Side-chain swaps in a nanobody designed against a Tulasnella protein

The target is a ubiquitin-like domain-containing protein from Tulasnella calospora MUT 4182.

Target sequence (possibly one domain of the protein): MSDFKLIVTDKLGRQVTVTANPSTTVDQLKELVADKTGLSGPEIILGKKNTYVIYSNGTATLSNYKIDERTPLFMRQ

Starting nanobody, numbered sequentially along the chain: QVQLVESGGGVVQPGRSLRLSCAASGSISSIRIMGWYRQAPGKQRELVASIYVRVNLPNYADSVKGRFTISRDNSKNTMYLQMNSLKPEDTAVYYCYAHKVGPLSFLDVLRYYYWGQGTQVTVSS

A model of the two together, with the target as the first chain:
Amino acid sequence: MSDFKLIVTDKLGRQVTVTANPSTTVDQLKELVADKTGLSGPEIILGKKNTYVIYSNGTATLSNYKIDERTPLFMRQ
Amino acid sequence: QVQLVESGGGVVQPGRSLRLSCAASGSISSIRIMGWYRQAPGKQRELVASIYVRVNLPNYADSVKGRFTISRDNSKNTMYLQMNSLKPEDTAVYYCYAHKVGPLSFLDVLRYYYWGQGTQVTVSS
């Protein structure tokens, strides 16, 4: 599987970039973001930026949600 | 404090396997990552493998992908490195490490590192 970069933006417009792949789970992605920000991984809520889509199934993979390098992500706590 | 104790090093022939263990004790509930670094004589210490402990997400150096496997026993606070198809270039002292991350600002974090004493792995005919 090929790794790709994802950009995750918070409500203040701050951005973090993480490296993931299609079999990364949503919970794993939260932990990657948590590592770079010092936030608590379980408390991070991920969604698709500029939509109402929330990726709520922590065991689902990025491919299950069709998340790829072109998918802009939003986070909140 | 976090204390890390490695075991499982030794001398083996090329193509053989070893399994390293790292037992963690102390204030371990806030550890985010555990892993292994190695240092061969005259070289810089390099990352071998790491794992995000909450979600069991591994990461590997390119030189060991497909040959080494990092894993964790959730019930024992013990991390393992299974090293298969060993080559002479894998000869090094292997160090278990752990780190914690605390916030300083959104894009700026404090990282605290803890190291084991190291275990020698020698791959020689």

All structures here are computed, so every effect on binding is a prediction rather than a measurement.

1. V101T changes a CDR3 valine that rests against the target's D35. Predicted affinity declines, and the starting nanobody remains the working design. Threonine is about the same size and adds a hydroxyl, but the variant has no reliable pose to show why that is unhelpful in this setting.

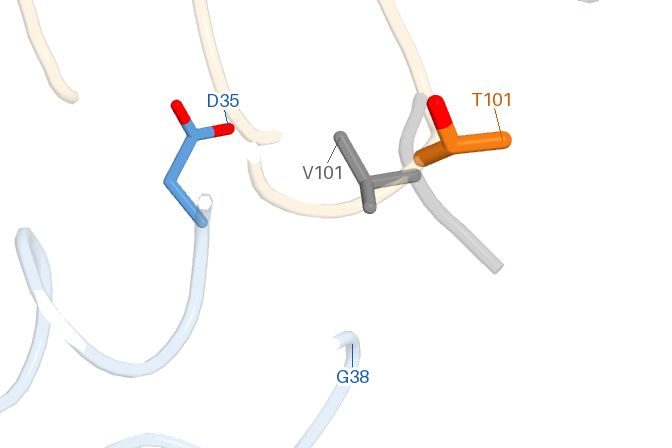
V101T overlaid on the earlier pose near target D35 and G38, with the old side chain gray, the new one orange and target residues blue. The close-ups each come from a single predicted structure, whose polar contacts are dashed; the text follows the consensus of the predictions, so the two can differ.

2. R32F and L57N come together. In CDR1, R32 forms salt bridges with target E31 and D35, packs against A34 and D35, and hydrogen-bonds to the L39 backbone. In CDR2, L57 lies against target Q28 and L32. The modelled interface is plausibly far less stable, and no convincing pose emerges. Losing either the positive charge or the nonpolar packing could be responsible.

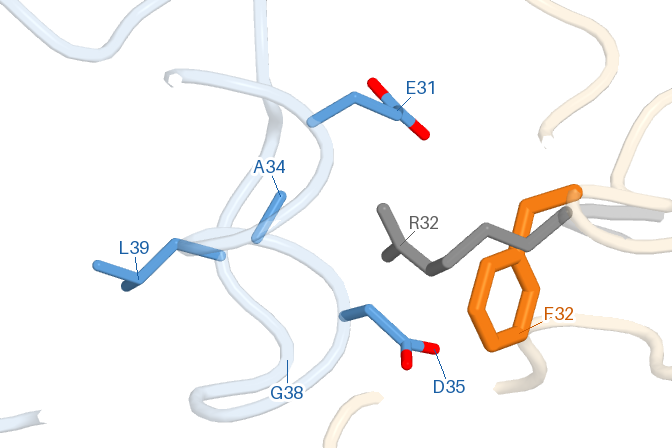
R32F superimposed on the earlier pose, with target E31, A34, D35 and L39.

3. R54K is paired with F106D. CDR2's R54 has a salt bridge to target E31, a hydrogen bond to the D27 backbone and packing against E31, G41 and P42. CDR3's F106 sits against target R14, Q15, T37 and M75. Introduced into the working design, the pair produces a large predicted loss in binding, with no trustworthy placement. Lysine keeps the charge but lacks arginine's flat bonding group, while aspartate gives up the ring's packing. Either might matter.

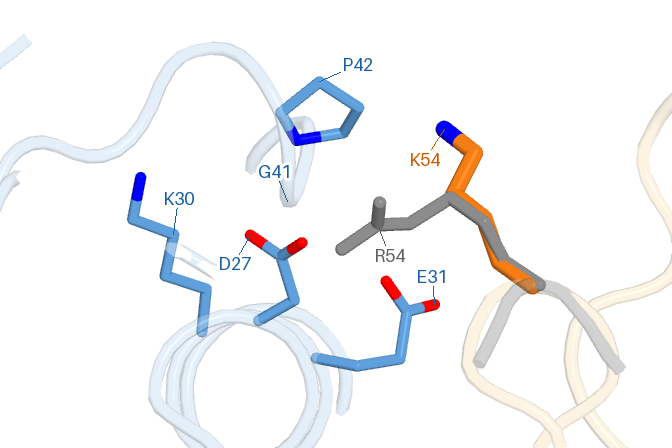
R54K laid onto the earlier pose beside target D27, E31, G41 and P42.

4. R111Q replaces a CDR3 arginine that holds target D35 by a salt bridge and a backbone hydrogen bond. The computed call is binding greatly weakened relative to the working design, and the pose becomes uncertain. Glutamine can donate hydrogen bonds but is shorter and neutral, so this single swap suggests that arginine's charge or reach is important here.

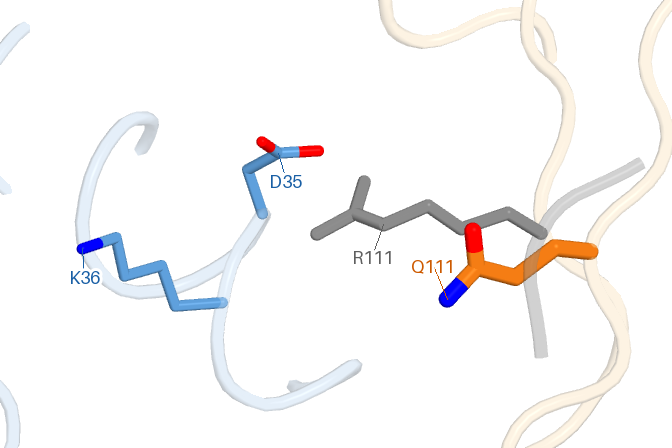
R111Q overlaid on the earlier pose near target D35 and K36.

5. L107I alters a CDR3 leucine that only grazes target Q15. The binder appears, in the model, to bind about as tightly, and the swap is not kept. Isoleucine brushes target Q15, V16 and K36, probably too lightly for the different branching to matter.

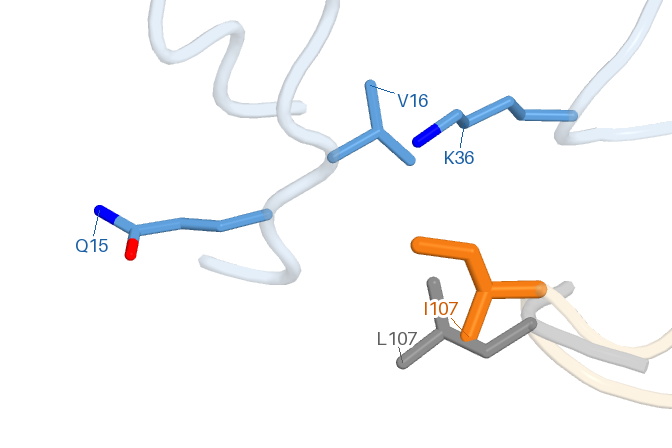
L107I with target Q15, V16 and K36.

6. R32Q and V101W change the arginine that bridges target E31 and D35 and the valine resting on D35. For this variant, predicted affinity falls steeply, and no dependable pose is found. Glutamine cannot make salt bridges, and tryptophan may be too bulky beside the aspartate, but their effects cannot be separated.

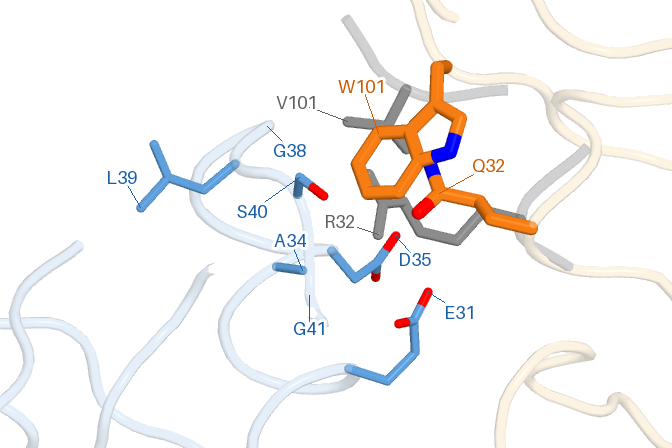
R32Q and V101W placed on the earlier pose, near target E31, A34, D35, G38 and L39.

7. R32K and I33E swap that same CDR1 arginine and its neighbor, which has only a faint contact with target D35. The computed interface is plausibly much less stable, with no settled pose. Lysine may not reproduce arginine's spread of hydrogen bonds, and glutamate may bring a negative charge too close to D35. The pair does not show whether lysine alone would be tolerated.

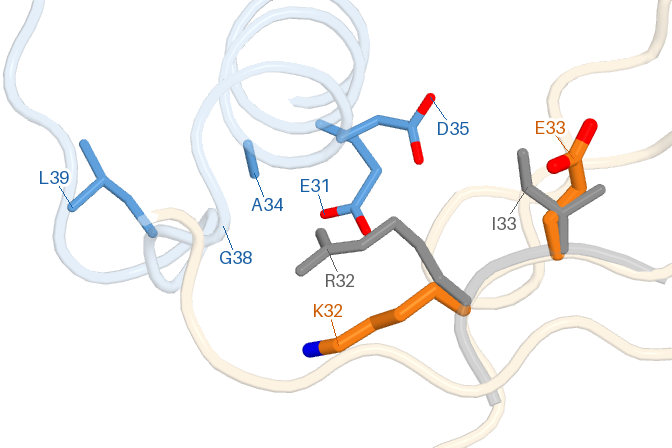
R32K and I33E superimposed on the earlier pose, with target E31, A34, D35 and L39.

8. V55H comes with H99R. CDR2's V55 packs against target D27, Q28 and E31 and hydrogen-bonds to Q28 through its own backbone, while CDR3's H99 just reaches target D35. Together the swaps produce a large predicted loss in binding, without a credible pose. Histidine may fit poorly where the compact valine meets the helix, though the blame cannot be assigned from this design alone.

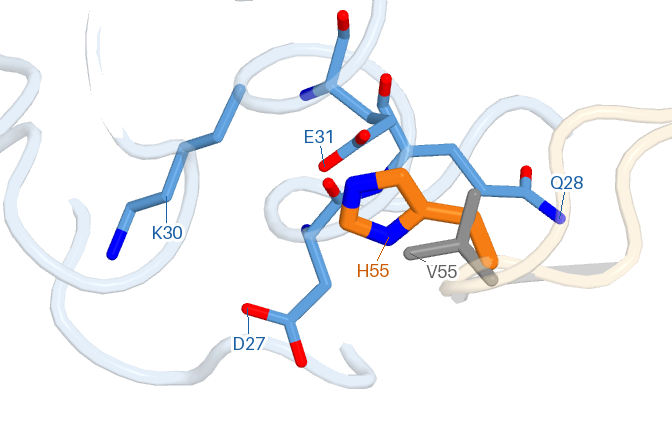
V55H laid onto the earlier pose beside target D27, Q28, K30 and E31.

9. P103R and L107G are both in CDR3, where P103 skims target T37 and G38 and L107 skims Q15. Binding is predicted to improve, and this becomes the working design. R103 now packs against target G38, while G107 lightly touches K36 and T37. Removing a proline and adding a glycine may let the loop settle better around the end of the helix, although neither swap is tested alone.

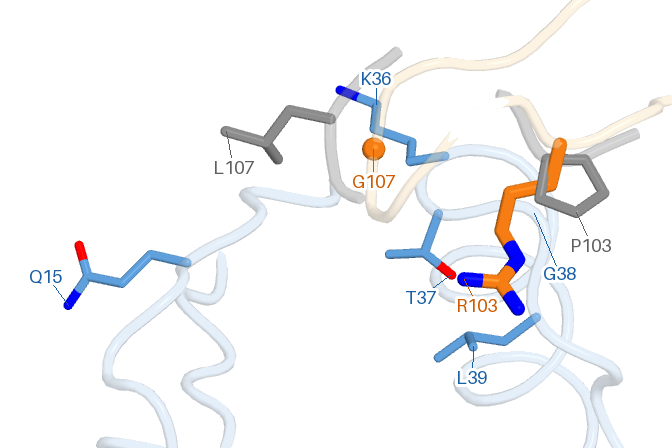
P103R and L107G with target Q15, K36, T37 and G38.

10. F106Y adds a hydroxyl to the ring that now packs against target R14, V16, T37 and M75. The binder is expected to bind about as tightly, so phenylalanine stays. Y106 hydrogen-bonds to target D10, but the binder's R32 loses its salt bridge to D35. The gain and the loss may roughly cancel.

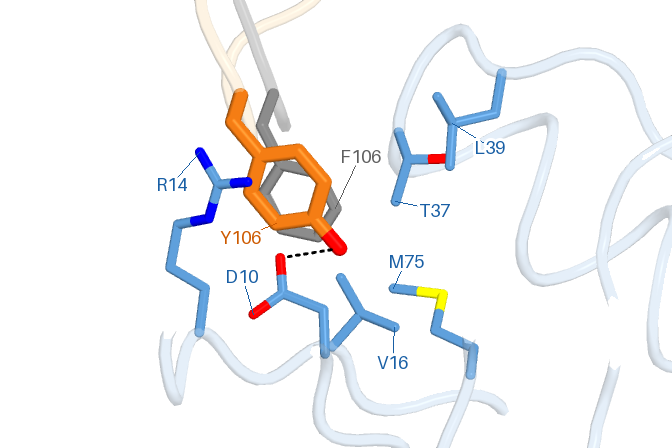
F106Y among target D10, R14, V16, T37 and M75.

11. I33V and V101T change two residues with marginal contacts, I33 to target D35 and V101 to D35 and G38. Predicted affinity improves, and both swaps enter the working design. V33 still hardly touches D35, but T101 packs against it and hydrogen-bonds to it, and the binder's H99 gains a hydrogen bond to it too. These bonds plausibly explain the gain. Since V101T alone scored worse in design 1, its value seems to depend on I33V, the altered CDR3 or both.

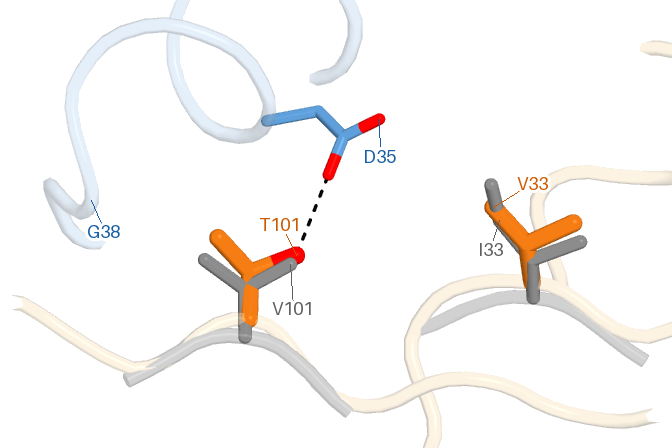
V101T and I33V near target D35 and G38.

12. Y52E is combined with T101R. CDR2's Y52 lies against target E31, L32 and D35, and both it and T101 hydrogen-bond to D35. The modelled interface is plausibly far less stable, and the binder has no reliable placement. Glutamate would replace a ring with a negative charge facing acidic residues. Arginine has a suitable charge but may be too long for position 101.

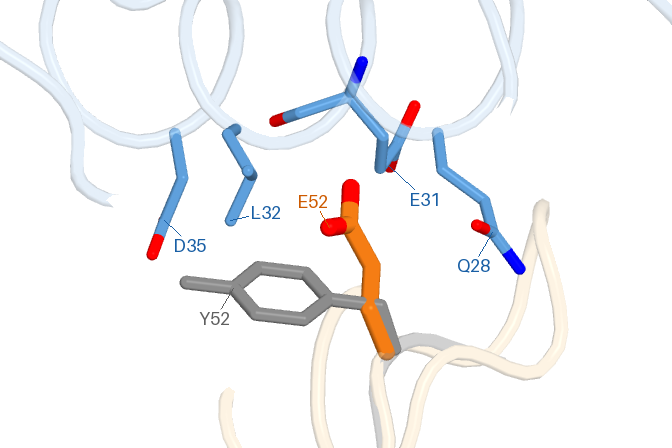
Y52E overlaid on the earlier pose near target Q28, E31, L32 and D35.

13. R32Y and Y52Q replace two residues that each contact target E31 and D35, one through salt bridges and the other through ring packing and a hydrogen bond. In the working design they produce a large computed loss in binding, leaving no convincing pose. Both new side chains can hydrogen-bond, but that apparently does not make up for the missing charge, the missing ring at 52 or both.

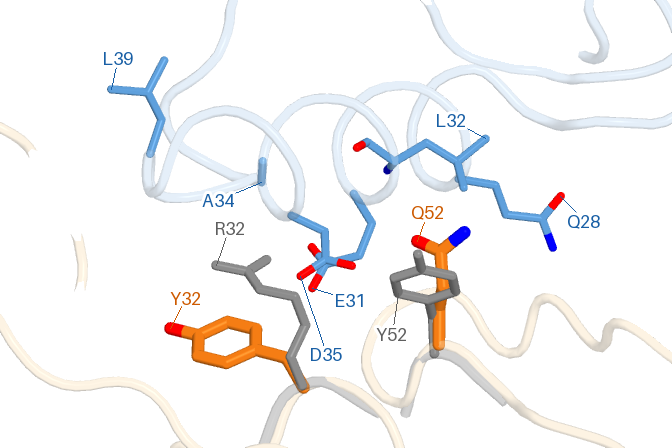
Y52Q and R32Y placed on the earlier pose, with target E31, L32, A34 and D35.

14. L110E changes a CDR3 leucine with no persistent target contact. The predicted call is binding essentially unchanged, and the swap is left out. Glutamate makes no lasting contact either, which is probably why a negative charge is tolerated here.

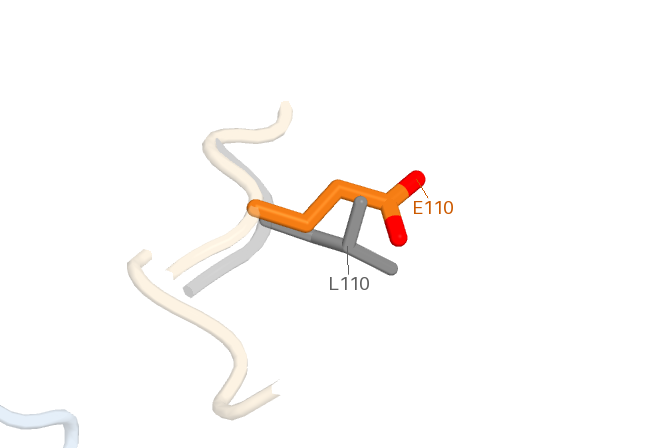
L110E, with no target residue near enough to draw.

15. R54N comes with T101D. R54 pairs with target E31 and packs against E31, G41 and P42, while T101 contacts and hydrogen-bonds to target D35. The binder appears, in the model, to bind much less tightly. N54 only grazes E31, D101 puts a like charge next to D35, and the binder's H99 loses its hydrogen bond to D35. A lost salt bridge and a new repulsion probably both contribute.

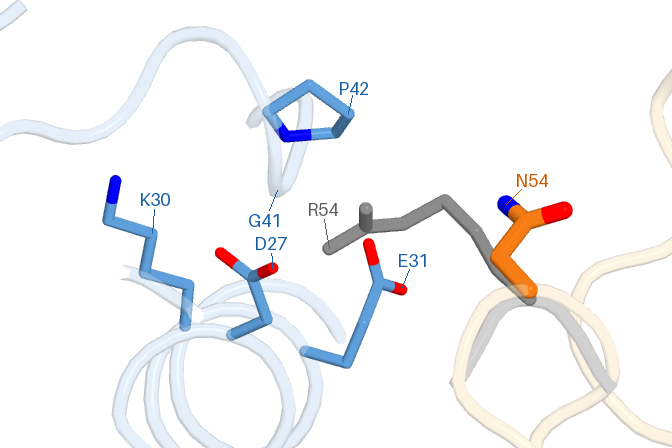
R54N beside target D27, E31, G41 and P42.

16. N56G changes a CDR2 residue that lightly touches target Q28, and T101V removes the hydroxyl bonded to target D35. Predicted affinity declines, so the working design stands. G56 still brushes Q28, V101 only skims D35 and G38, and the binder's V55 loses its backbone hydrogen bond to Q28. The result fits a useful role for threonine in this setting, but glycine may also have loosened CDR2.

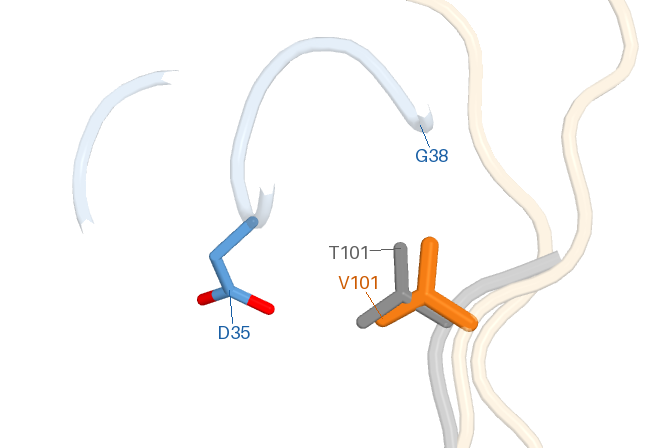
T101V near target D35 and G38.

17. H99R, on its own this time, replaces the histidine that hydrogen-bonds to target D35. The computed interface is plausibly more stable, and the swap joins the working design. R99 forms a salt bridge with D35, which seems to outweigh T101's loss of packing against that residue. This points toward V55H as the trouble in design 8, although the surrounding residues have changed since then.

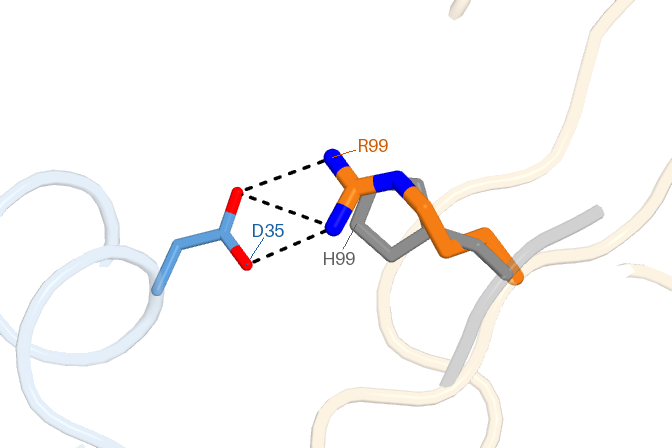
H99R with target D35.

18. L57N and V109N replace the CDR2 leucine lying against target Q28 and L32 and the CDR3 valine lying against target T37. The pair produces a large predicted loss in binding, with no dependable pose, and is dropped. Both swaps put a polar amide where a nonpolar side chain was packing. L57N also appeared in design 2, which makes it a suspect, but it is never tested alone.

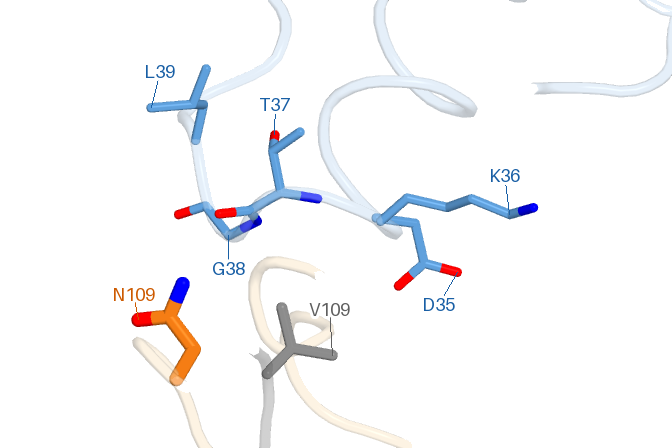
V109N superimposed on the earlier pose near target D35, K36, T37 and G38.

The best overall is design 17, carrying I33V, H99R, V101T, P103R and L107G. It is predicted to bind far better than the starting nanobody, with moderate confidence in the modelled interface.

Final sequence: QVQLVESGGGVVQPGRSLRLSCAASGSISSIRVMGWYRQAPGKQRELVASIYVRVNLPNYADSVKGRFTISRDNSKNTMYLQMNSLKPEDTAVYYCYARKTGRLSFGDVLRYYYWGQGTQVTVSS

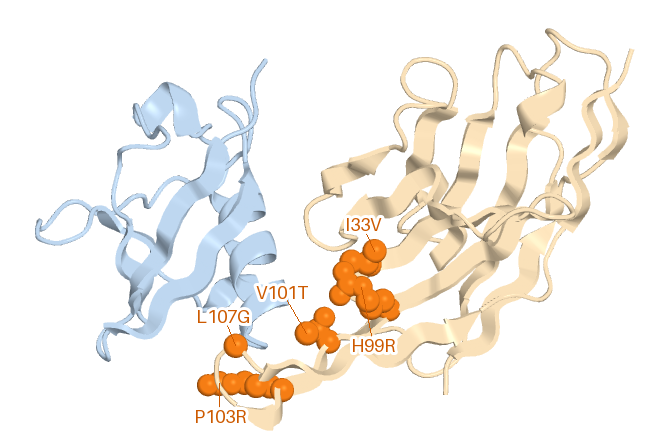
The final complex, with the target pale blue, the binder pale orange and side chains that differ from the start shown as orange spheres.

Against this target, the predictions favor positive charges and hydrogen-bond donors facing the acidic helix, especially D35. The binder's R32, R99 and R111 form salt bridges with that aspartate, and Y52 and T101 hydrogen-bond to it. R32 and R54 also pair with target E31. Single swaps support arginine at 99 and 111, while the case for R32, Y52 and R54 rests on paired swaps and their contacts. Position 101 appears to suit a small hydroxyl side chain, but only alongside the other retained swaps.

Around that center, the models favor nonpolar packing: binder V55 and L57 near target Q28, V109 on T37, and an aromatic ring at 106 by R14, V16 and M75, where tyrosine does about as well as phenylalanine. R103 and G107 are favored as a pair, even though R103 ends up near the like charge of target R14. Position 110 tolerates glutamate.

The predictions argue against acidic side chains near target E31 and D35, replacing the arginines that pair with them, bulky residues at binder position 101, and polar substitutes at the nonpolar packing positions. Most of these warnings come from paired swaps, so they are less certain for any one residue.